# Minibinder edits against a Sphingomonas winged helix protein

A histidine near the start of a helix marks one end of the binding site on the target, a winged helix DNA-binding domain-containing protein from an unclassified Sphingomonas. From there, a largely nonpolar surface runs along the helix to a phenylalanine, flanked by the target's C-terminal segment. All structures and binding outcomes here are computational estimates, and none has been measured.

Target sequence: MQLARMAEGLQYGPSLTTRDIAPPGTAIPSHLLVAAKLLGDLRQKQEAFLGRPGLFSDPGWDILLSILIDEGSGRPSYVKSVTIAAGLPDTTGLEWIRRLELHGLIISKADAADRRRRLLSLSIKGRNGLLGVLRSFVTSARP

Starting 64-residue minibinder: GEEPFRRIYARLKREMPDASPEEYFDEFVKRAKEASDDPEEAERGLEDIELFARFIVREAARAQ

Predicted structure:
């Protein structure tokens, strides 16, 4: 599934509910976390189904889903673990992370405990946008 | 549209009563791949995989 196709349902802006704005302690609705996990898995299974790993890669989408899943699961997102989860070579993963930062979708910070590691989180824009896409996946008419 | 997926999901729940939504999806994909022998069946299998993923998410939303 292409990020652009999923983004057709994306409604950028403040029209999302207050639960989509990340106040302290607000959990991601469980059905949207399931959606993120299945969508993160779907592309990989489609490629495996065709015997063509990497053919339909959407690295930006995979990175965003990985960060959201970590947040919904109470886990930190590190650059290394996100690129591994997205199935990307290190250089490619770093290029996409920088691109997502430049578009204001993710935020990176040095890990205070280990400055060799960078922590990733969704920006408010990135989180609201991604949740909107996931809601569209849930509420979309049957294909 | 969703009736075949509802029947399959009900069967998976009986066979794997403690499985997560992700595990039901994994099993569905496995069976779809085993049933797919040529390019036309593969294309239909790809569509069914996406449709089943959407079905599972909608079922999870109904339980919430």
């Amino acid at each position: 599934m292409q990020l652009a196709r999923m983004a057709e349902g994306l409604q950028y802006g403040p029209s999302l509910t207050t639960r989509d704005i990340a106040p302290p302690g607000t959990a991601i609705p469980s059905h949207l976390l399931v959606a993120a996990k299945l969508l993160g898995d779907l592309r990989q299974k489609q490629e495996a189904f065709l015997g063509r790993p990497g053919l339909f890669s959407d690295p930006g989408w995979d990175i965003l889903l990985s960060i959201l899943i970590d947040e919904g699961s109470g886990r930190p997102s590190y650059v290394k673990s996100v690129t591994i989860a997205a199935g990307l070579p290190d250089t490619t993963g770093l290029e996409w992370i920088r691109r997502l930062e430049l578009h204001g979708l993710i935020i990176s910070k040095a890990d205070a405990a280990d400055r060799r590691r960078r922590l990733l989180s969704l920006s408010i824009k990135g989180r609201n946008g991604l949740l909107g896409v996931l809601r569209s996946f849930v509420t979309s008419a049957r294909p | 549209g969703e009736e075949p997926f509802r029947r399959i999901y009900a069967r998976l729940k009986r066979e794997m009563p403690d499985a997560s939504p992700e595990e039901y999806f994994d099993e569905f994909v496995k069976r779809a791949k085993e049933a797919s022998d040529d390019p036309e069946e593969a294309e239909r299998g790809l569509e069914d995989i996406e449709l089943f993923a959407r079905f599972i998410v909608r079922e999870a939303a109904r339980a919430q």

The binder meets this site mainly with its second and third helices. Each step edits the incumbent, the best design so far, and is compared with it. Three-letter names denote target residues unless assigned to the binder.

## The two ends of the target helix

Step 1 changes leucine 46 to phenylalanine and alanine 61 to valine. The leucine lies against target Gln46, Phe49 and Leu50, and the alanine against His31. The pair is predicted to impair binding, and the incumbent stays. No reliable bound arrangement emerges, so crowding by either larger side chain is only a possibility.

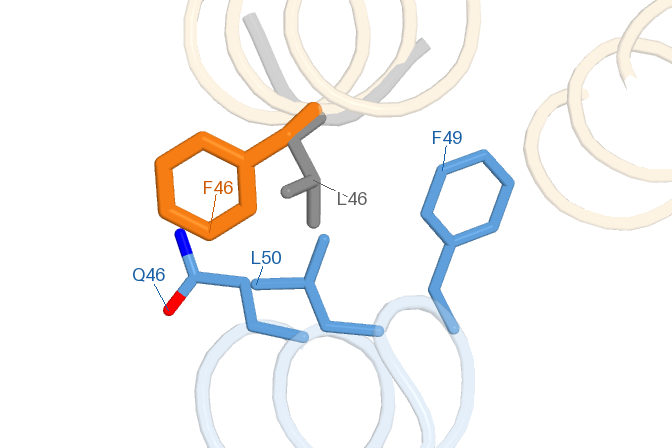
Leucine 46 to phenylalanine beside target Gln46, Phe49 and Leu50, with the old side chain gray, the new one orange and target residues blue. These views use one predicted model apiece and draw its polar contacts as dashes; the text goes by what most predictions agree on, which may be fewer bonds.

Step 2 changes proline 21 to tyrosine, glutamate 22 to tyrosine, leucine 51 to proline and alanine 53 to valine. The proline touches target Val34, the glutamate forms a salt bridge with Lys37, the leucine has no stable contact, and the alanine grazes Leu38 and Phe137. This variant is predicted to bind far worse and is dropped. Its placement is uncertain, but removing a charge pair and putting proline inside helix 3 are both plausible costs.

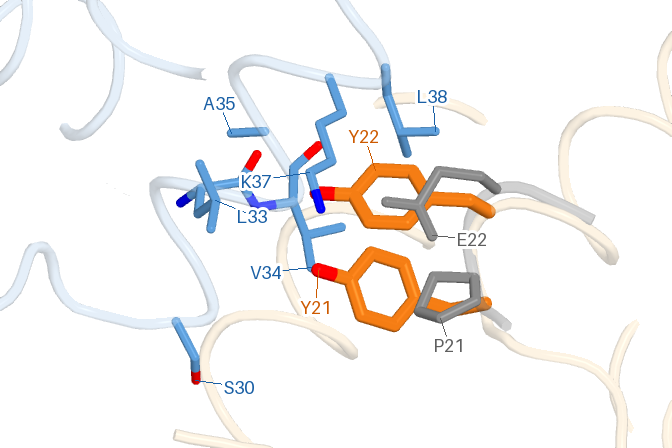
Proline 21 to tyrosine and glutamate 22 to tyrosine, overlaid on the incumbent's pose near target Val34, Lys37 and Leu38.

Step 3 changes isoleucine 49, which rests on target Phe49, to leucine, and glutamine 64, which hydrogen-bonds to Ser30 and His31, to glutamate. The edits are expected to enhance affinity and are carried forward. The leucine also reaches Lys45 and Gln46, while the glutamate touches Pro29 and hydrogen-bonds to the backbone of Ser30 and His31 as well as the histidine side chain. A carboxylate suits the unpaired backbone NH groups at the start of a helix, which may explain part of the gain.

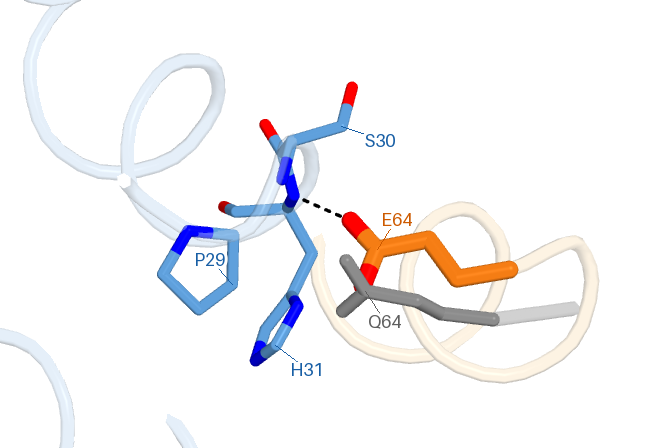
Glutamine 64 to glutamate beside target Pro29, Ser30 and His31.

## The surface around His31 and Val138

Step 4 changes valine 57 to alanine and arginine 58 to isoleucine. The valine sits among target His31, Val34, Ala35 and Val138, and the arginine hydrogen-bonds to the backbone of Val138 and Ser140. Together the edits are expected to reduce affinity, so neither is kept. Alanine reaches only Ala35, and isoleucine touches Val138 but cannot donate side-chain hydrogen bonds. Either loss could be responsible.

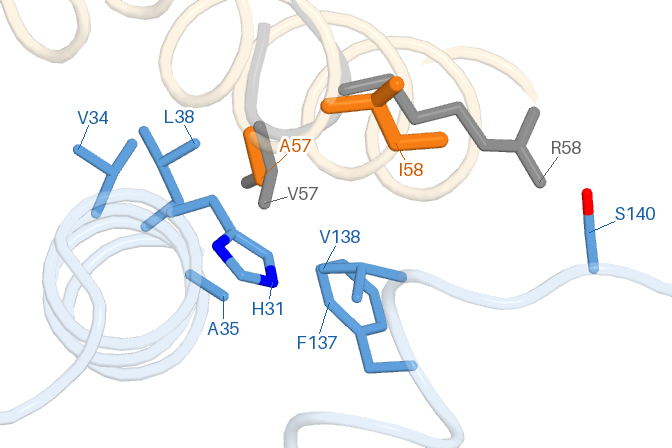
Valine 57 to alanine and arginine 58 to isoleucine among target His31, Val34, Ala35, Val138 and Ser140.

Step 5 changes leucine 51, which brushes target Arg142, to arginine, and alanine 61, against His31, to lysine. The result is predicted to stabilize the complex and becomes the incumbent. The arginine only skims Pro143, the lysine retains the His31 contact, and binder Leu49 gains a contact with target Leu42. These small shifts offer no clear explanation.

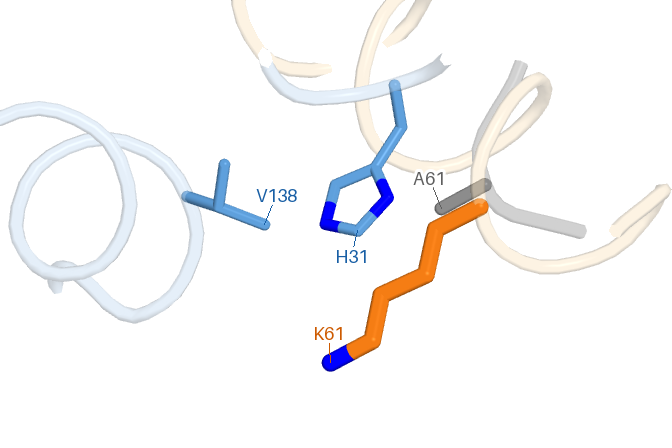
Alanine 61 to lysine near target His31 and Val138.

Step 6 changes aspartate 26 to glutamate and glutamate 64 to alanine. The aspartate pairs with target Lys45 close to the like-charged Asp41, while the glutamate hydrogen-bonds to Ser30 and His31. A large reduction in affinity is expected, and the incumbent stands. Position 26 keeps its interactions, but the alanine hardly reaches Ser30, making the lost hydrogen bonds the likelier cause.

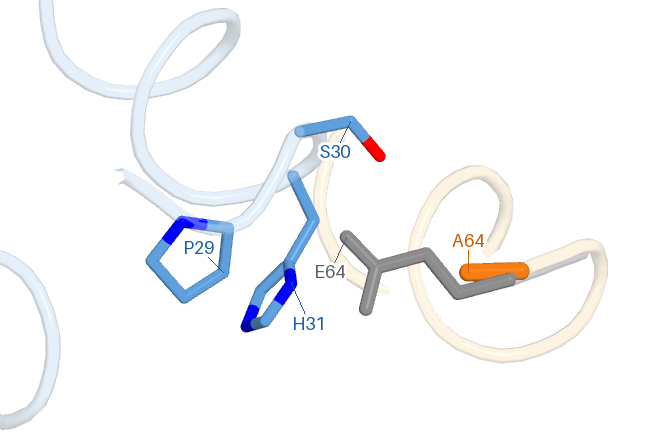
Glutamate 64 to alanine beside target Pro29, Ser30 and His31.

Step 7 changes phenylalanine 25 to tryptophan, leucine 46 to tryptophan, valine 57 to phenylalanine and glutamate 64 to threonine. Position 25 covers target Leu38, Asp41 and Leu42, and 46 meets Gln46 and Phe49; 57 occupies the patch around Ala35, and 64 bonds to Ser30 and His31. The combination is predicted to impair binding severely and is discarded. With no dependable model of the complex, added bulk cannot be separated from loss of the carboxylate.

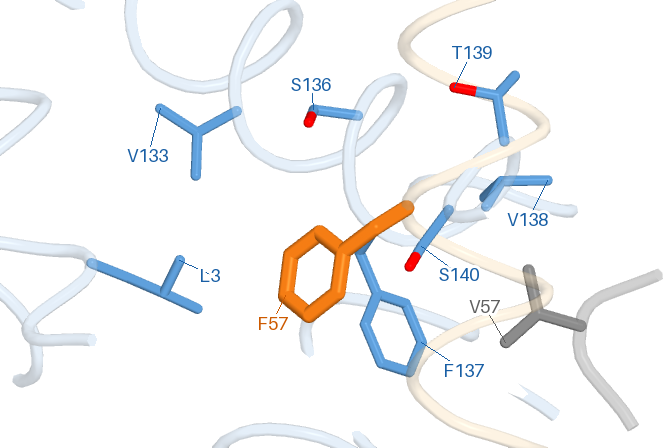
Valine 57 to phenylalanine, overlaid on the incumbent's pose near target Phe137, Val138 and Thr139.

## The central leucines and the C-terminal flank

Step 8 changes alanine 53, against target Leu38, to isoleucine, and alanine 60, against His31, to valine. This design is predicted to bind better and replaces the incumbent. The isoleucine spans Leu38, Leu39, Leu42 and Phe137, and the valine adds Val34. Both probably bury nonpolar surface that alanine is too short to cover.

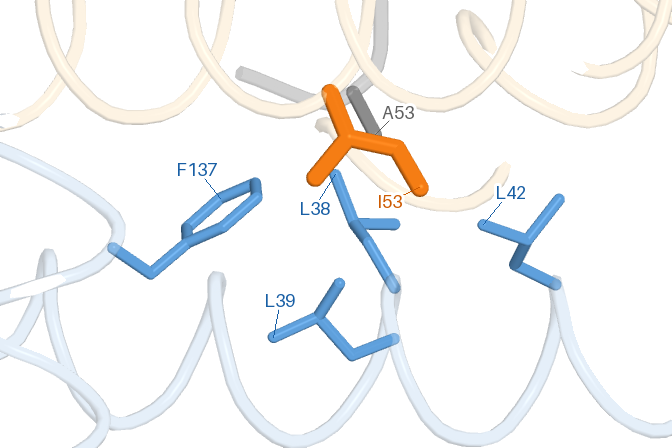
Alanine 53 to isoleucine among target Leu38, Leu39, Leu42 and Phe137.

Step 9 changes lysine 33 to leucine, alanine 42 to arginine, glutamate 50 to threonine and arginine 54 to glutamine. The first two touch target Phe49 and the others Phe137, whose backbone also accepts a hydrogen bond from the arginine. The set is predicted to improve binding, and all four edits are retained. Those contacts persist, the threonine and glutamine both reach Pro143, and the glutamine adds a hydrogen bond to the Ser140 backbone. Closer engagement of the target's tail may help, though no single edit can be credited.

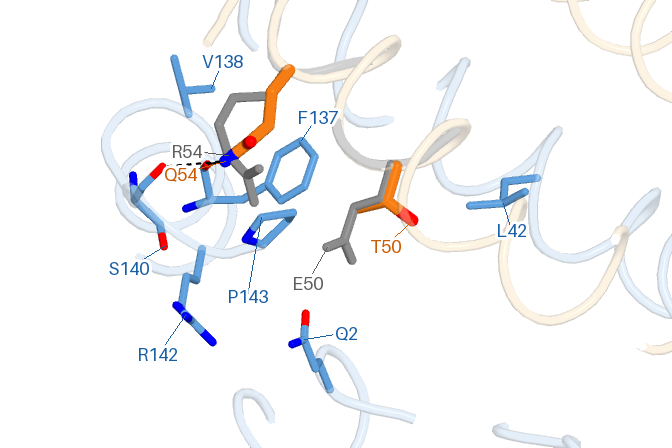
Arginine 54 to glutamine and glutamate 50 to threonine near target Phe137, Ser140 and Pro143.

## The edges of the site

Step 10 changes leucine 46, now against target Gln46 and Leu50, to phenylalanine, and lysine 61, against His31, to proline. The edits are predicted to destabilize the complex greatly and are not adopted. The ring adds Leu42 and Phe49, and the proline backbone hydrogen-bonds to Ser30, but the binder loses its Pro143 contacts and the bond from Gln54 to target Ser140. Proline may distort helix 3, or the ring may displace it.

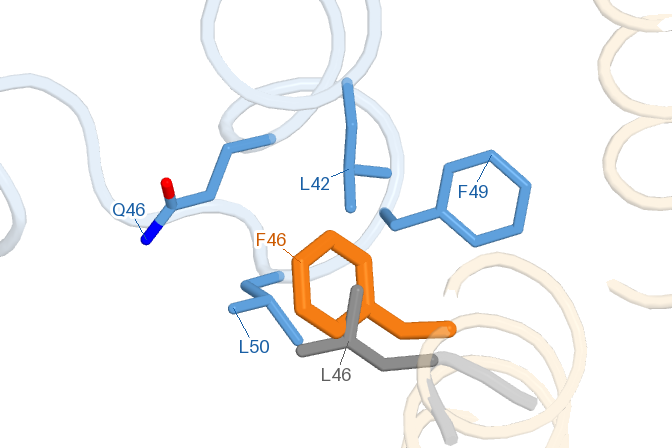
Leucine 46 to phenylalanine among target Leu42, Gln46, Phe49 and Leu50.

Step 11 changes valine 57, between target Val34, Ala35 and Val138, to lysine, and glutamate 64, bonded to Ser30 and His31, to glutamine. Much worse binding is predicted, leaving the incumbent in place. The variant cannot be positioned with confidence. A charge in a nonpolar patch and a neutral group at the helix start could each be costly.

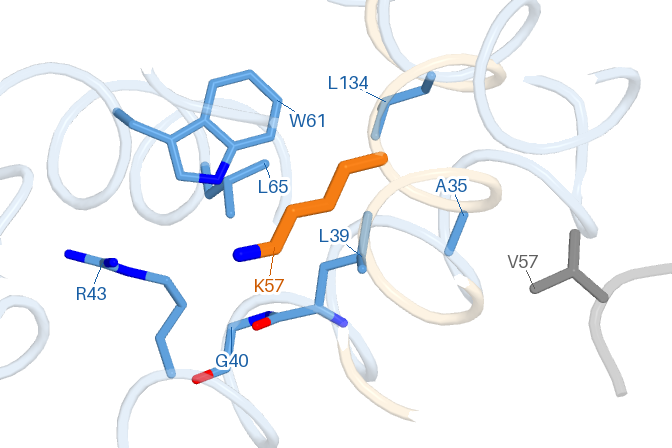
Valine 57 to lysine, overlaid on the incumbent's pose near target Ala35, Leu39 and Leu134.

Step 12 changes alanine 32, which touches target Phe49, to proline, and arginine 51, which touches Pro143, to glutamine. The pair is expected to reduce affinity sharply and is set aside. Neither new residue holds a lasting contact, and binder Thr50 and Gln54 also lose Pro143. Proline may disrupt helix 2, although the shorter side chain at 51 could contribute.

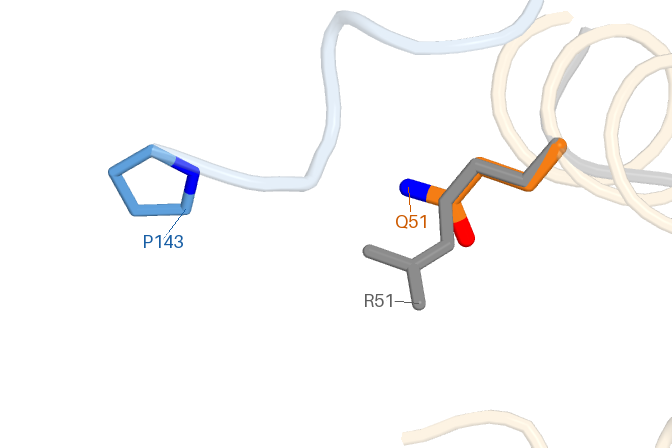
Arginine 51 to glutamine near target Pro143.

Step 13 changes aspartate 26, the salt-bridge partner of target Lys45, to tryptophan, and glutamate 64, at Ser30 and His31, to glutamine. The variant is predicted to bind far worse, and the incumbent remains. Tryptophan lies against Asp41 and Lys45 and hydrogen-bonds to Asp41, but the salt bridge is gone. Glutamine makes only a hydrogen bond to Ser30. Every replacement of this glutamate so far accompanies a large predicted loss, suggesting that its charge matters, though it is never edited alone.

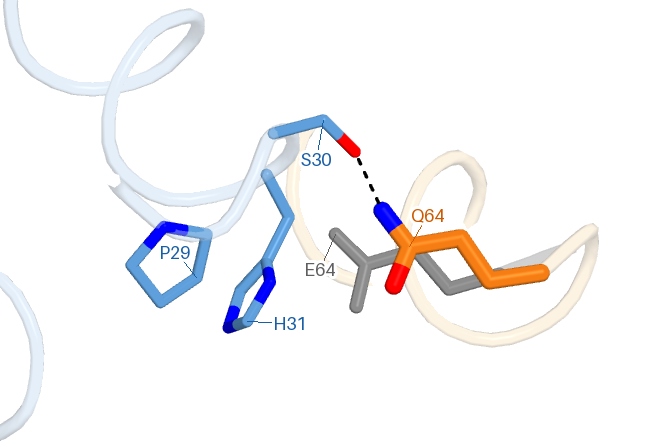
Glutamate 64 to glutamine beside target Pro29, Ser30 and His31.

Step 14 changes phenylalanine 5, in helix 1 without a regular target contact, to tyrosine, and valine 29, against target Lys45, to serine. Predicted binding is essentially unchanged, so the incumbent is kept. Tyrosine stays off the target and serine still meets Lys45, which seems not to need a nonpolar partner here. Contacts with Pro143 lapse without evident cost.

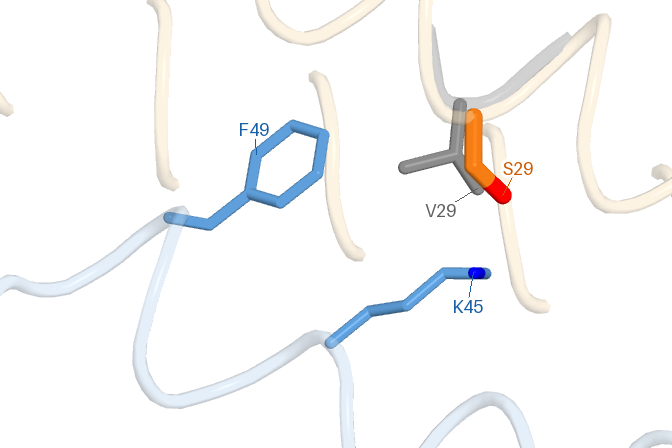
Valine 29 to serine near target Lys45 and Phe49.

## The third helix and its neighbors

Step 15 changes arginine 42, against target Phe49, to lysine, and arginine 58, bonded to the Val138 and Ser140 backbone, to isoleucine. These edits are predicted to destabilize the complex and are left out. Lysine preserves the Phe49 contact, whereas isoleucine only grazes Val138. As in step 4, losing the arginine's hydrogen bonds is a likely cost.

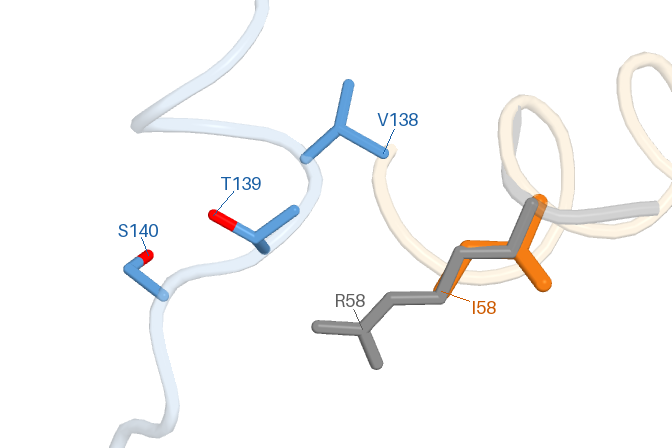
Arginine 58 to isoleucine beside target Val138, Thr139 and Ser140.

Step 16 changes threonine 50, on target Phe137 and Pro143, to leucine, and isoleucine 53, among the central leucines and Phe137, to alanine. Affinity is expected to fall, and the incumbent holds. The new leucine adds Leu42, but alanine touches only Leu38. The extra bulk at 50 apparently cannot compensate for the space left at 53.

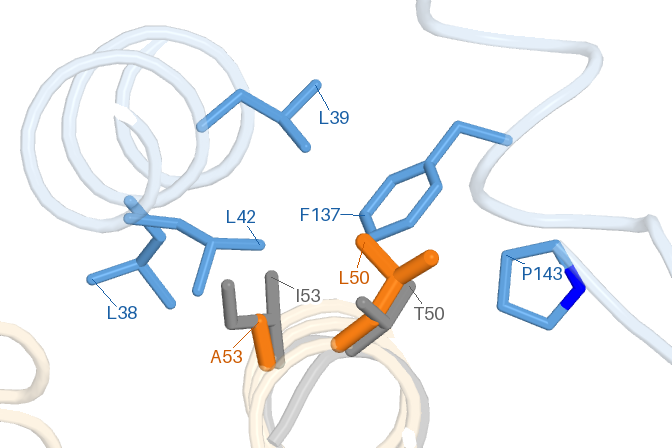
Threonine 50 to leucine and isoleucine 53 to alanine near target Leu38, Leu39, Leu42, Phe137 and Pro143.

Step 17 changes proline 21 to valine, arginine 51 to tyrosine, glutamine 54 to threonine and valine 57 to serine. In that order, the old residues meet target Val34, Pro143, the Phe137 and Ser140 backbone, and the patch around Ala35. Binding is predicted to be greatly impaired, and the set is rejected. The new valine skims Val34 and Leu38, and tyrosine shifts to Arg142. Threonine loses the backbone hydrogen bonds and serine retains only Val138, suggesting that both are too short.

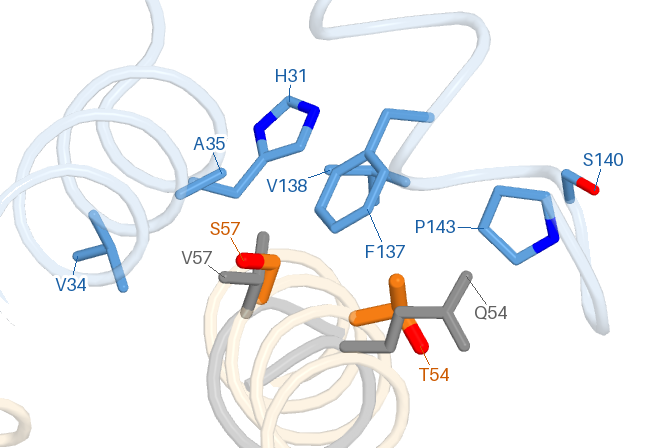
Valine 57 to serine and glutamine 54 to threonine near target Val34, Ala35, Phe137, Val138 and Ser140.

Step 18 changes valine 29, against target Lys45, to serine, and phenylalanine 55, which has no persistent target contact, to valine. The variant is predicted to bind about as well as the incumbent and does not replace it. Serine again meets Lys45 and position 55 remains clear of the target, so both positions appear tolerant.

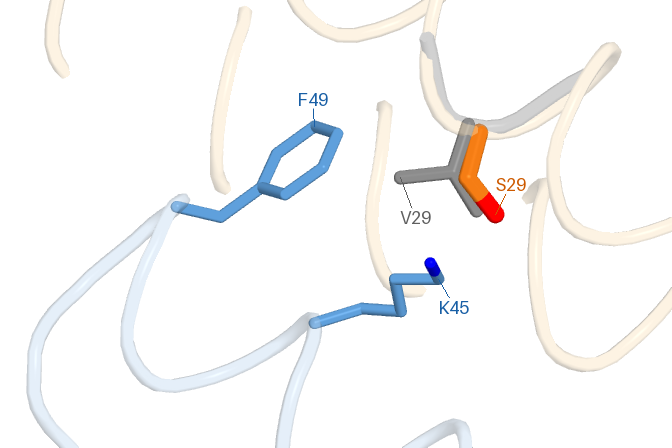
Valine 29 to serine beside target Lys45 and Phe49.

## The whole interface

The best design carries the edits of steps 3, 5, 8 and 9. It is predicted to bind far better than the starting design, with a confidently modelled interface.

Final sequence: GEEPFRRIYARLKREMPDASPEEYFDEFVKRALEASDDPEERERGLEDLTRFIQFIVREVKRAE

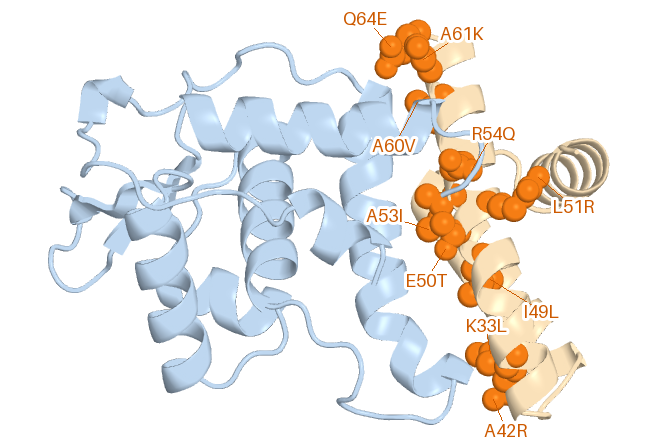
The final complex, with the target pale blue, the binder pale orange and side chains that differ from the start as orange spheres.

The predictions favor a nonpolar center along binder helix 3, with isoleucine at 53 against target Leu38, Leu39, Leu42 and Phe137, valines at 57 and 60 near Val34, and leucines at 46 and 49 toward Phe49. Around it they favor polar partners for exposed target backbone: glutamate at 64 for Ser30 and His31, and glutamine at 54 and arginine at 58 for the stretch from Phe137 to Ser140. On helix 2, the best design keeps phenylalanine at 25 over the central leucines and acidic residues at 22 and 26 opposite Lys37 and Lys45, while position 29 accepts serine.

Because edits always come in groups, these preferences are inferences. With that caution, the predictions argue against prolines within the contacting helices, aromatic rings at 46, alanine at 53, isoleucine at 58, a smaller, aromatic or charged residue at 57, and loss of the carboxylate at 64.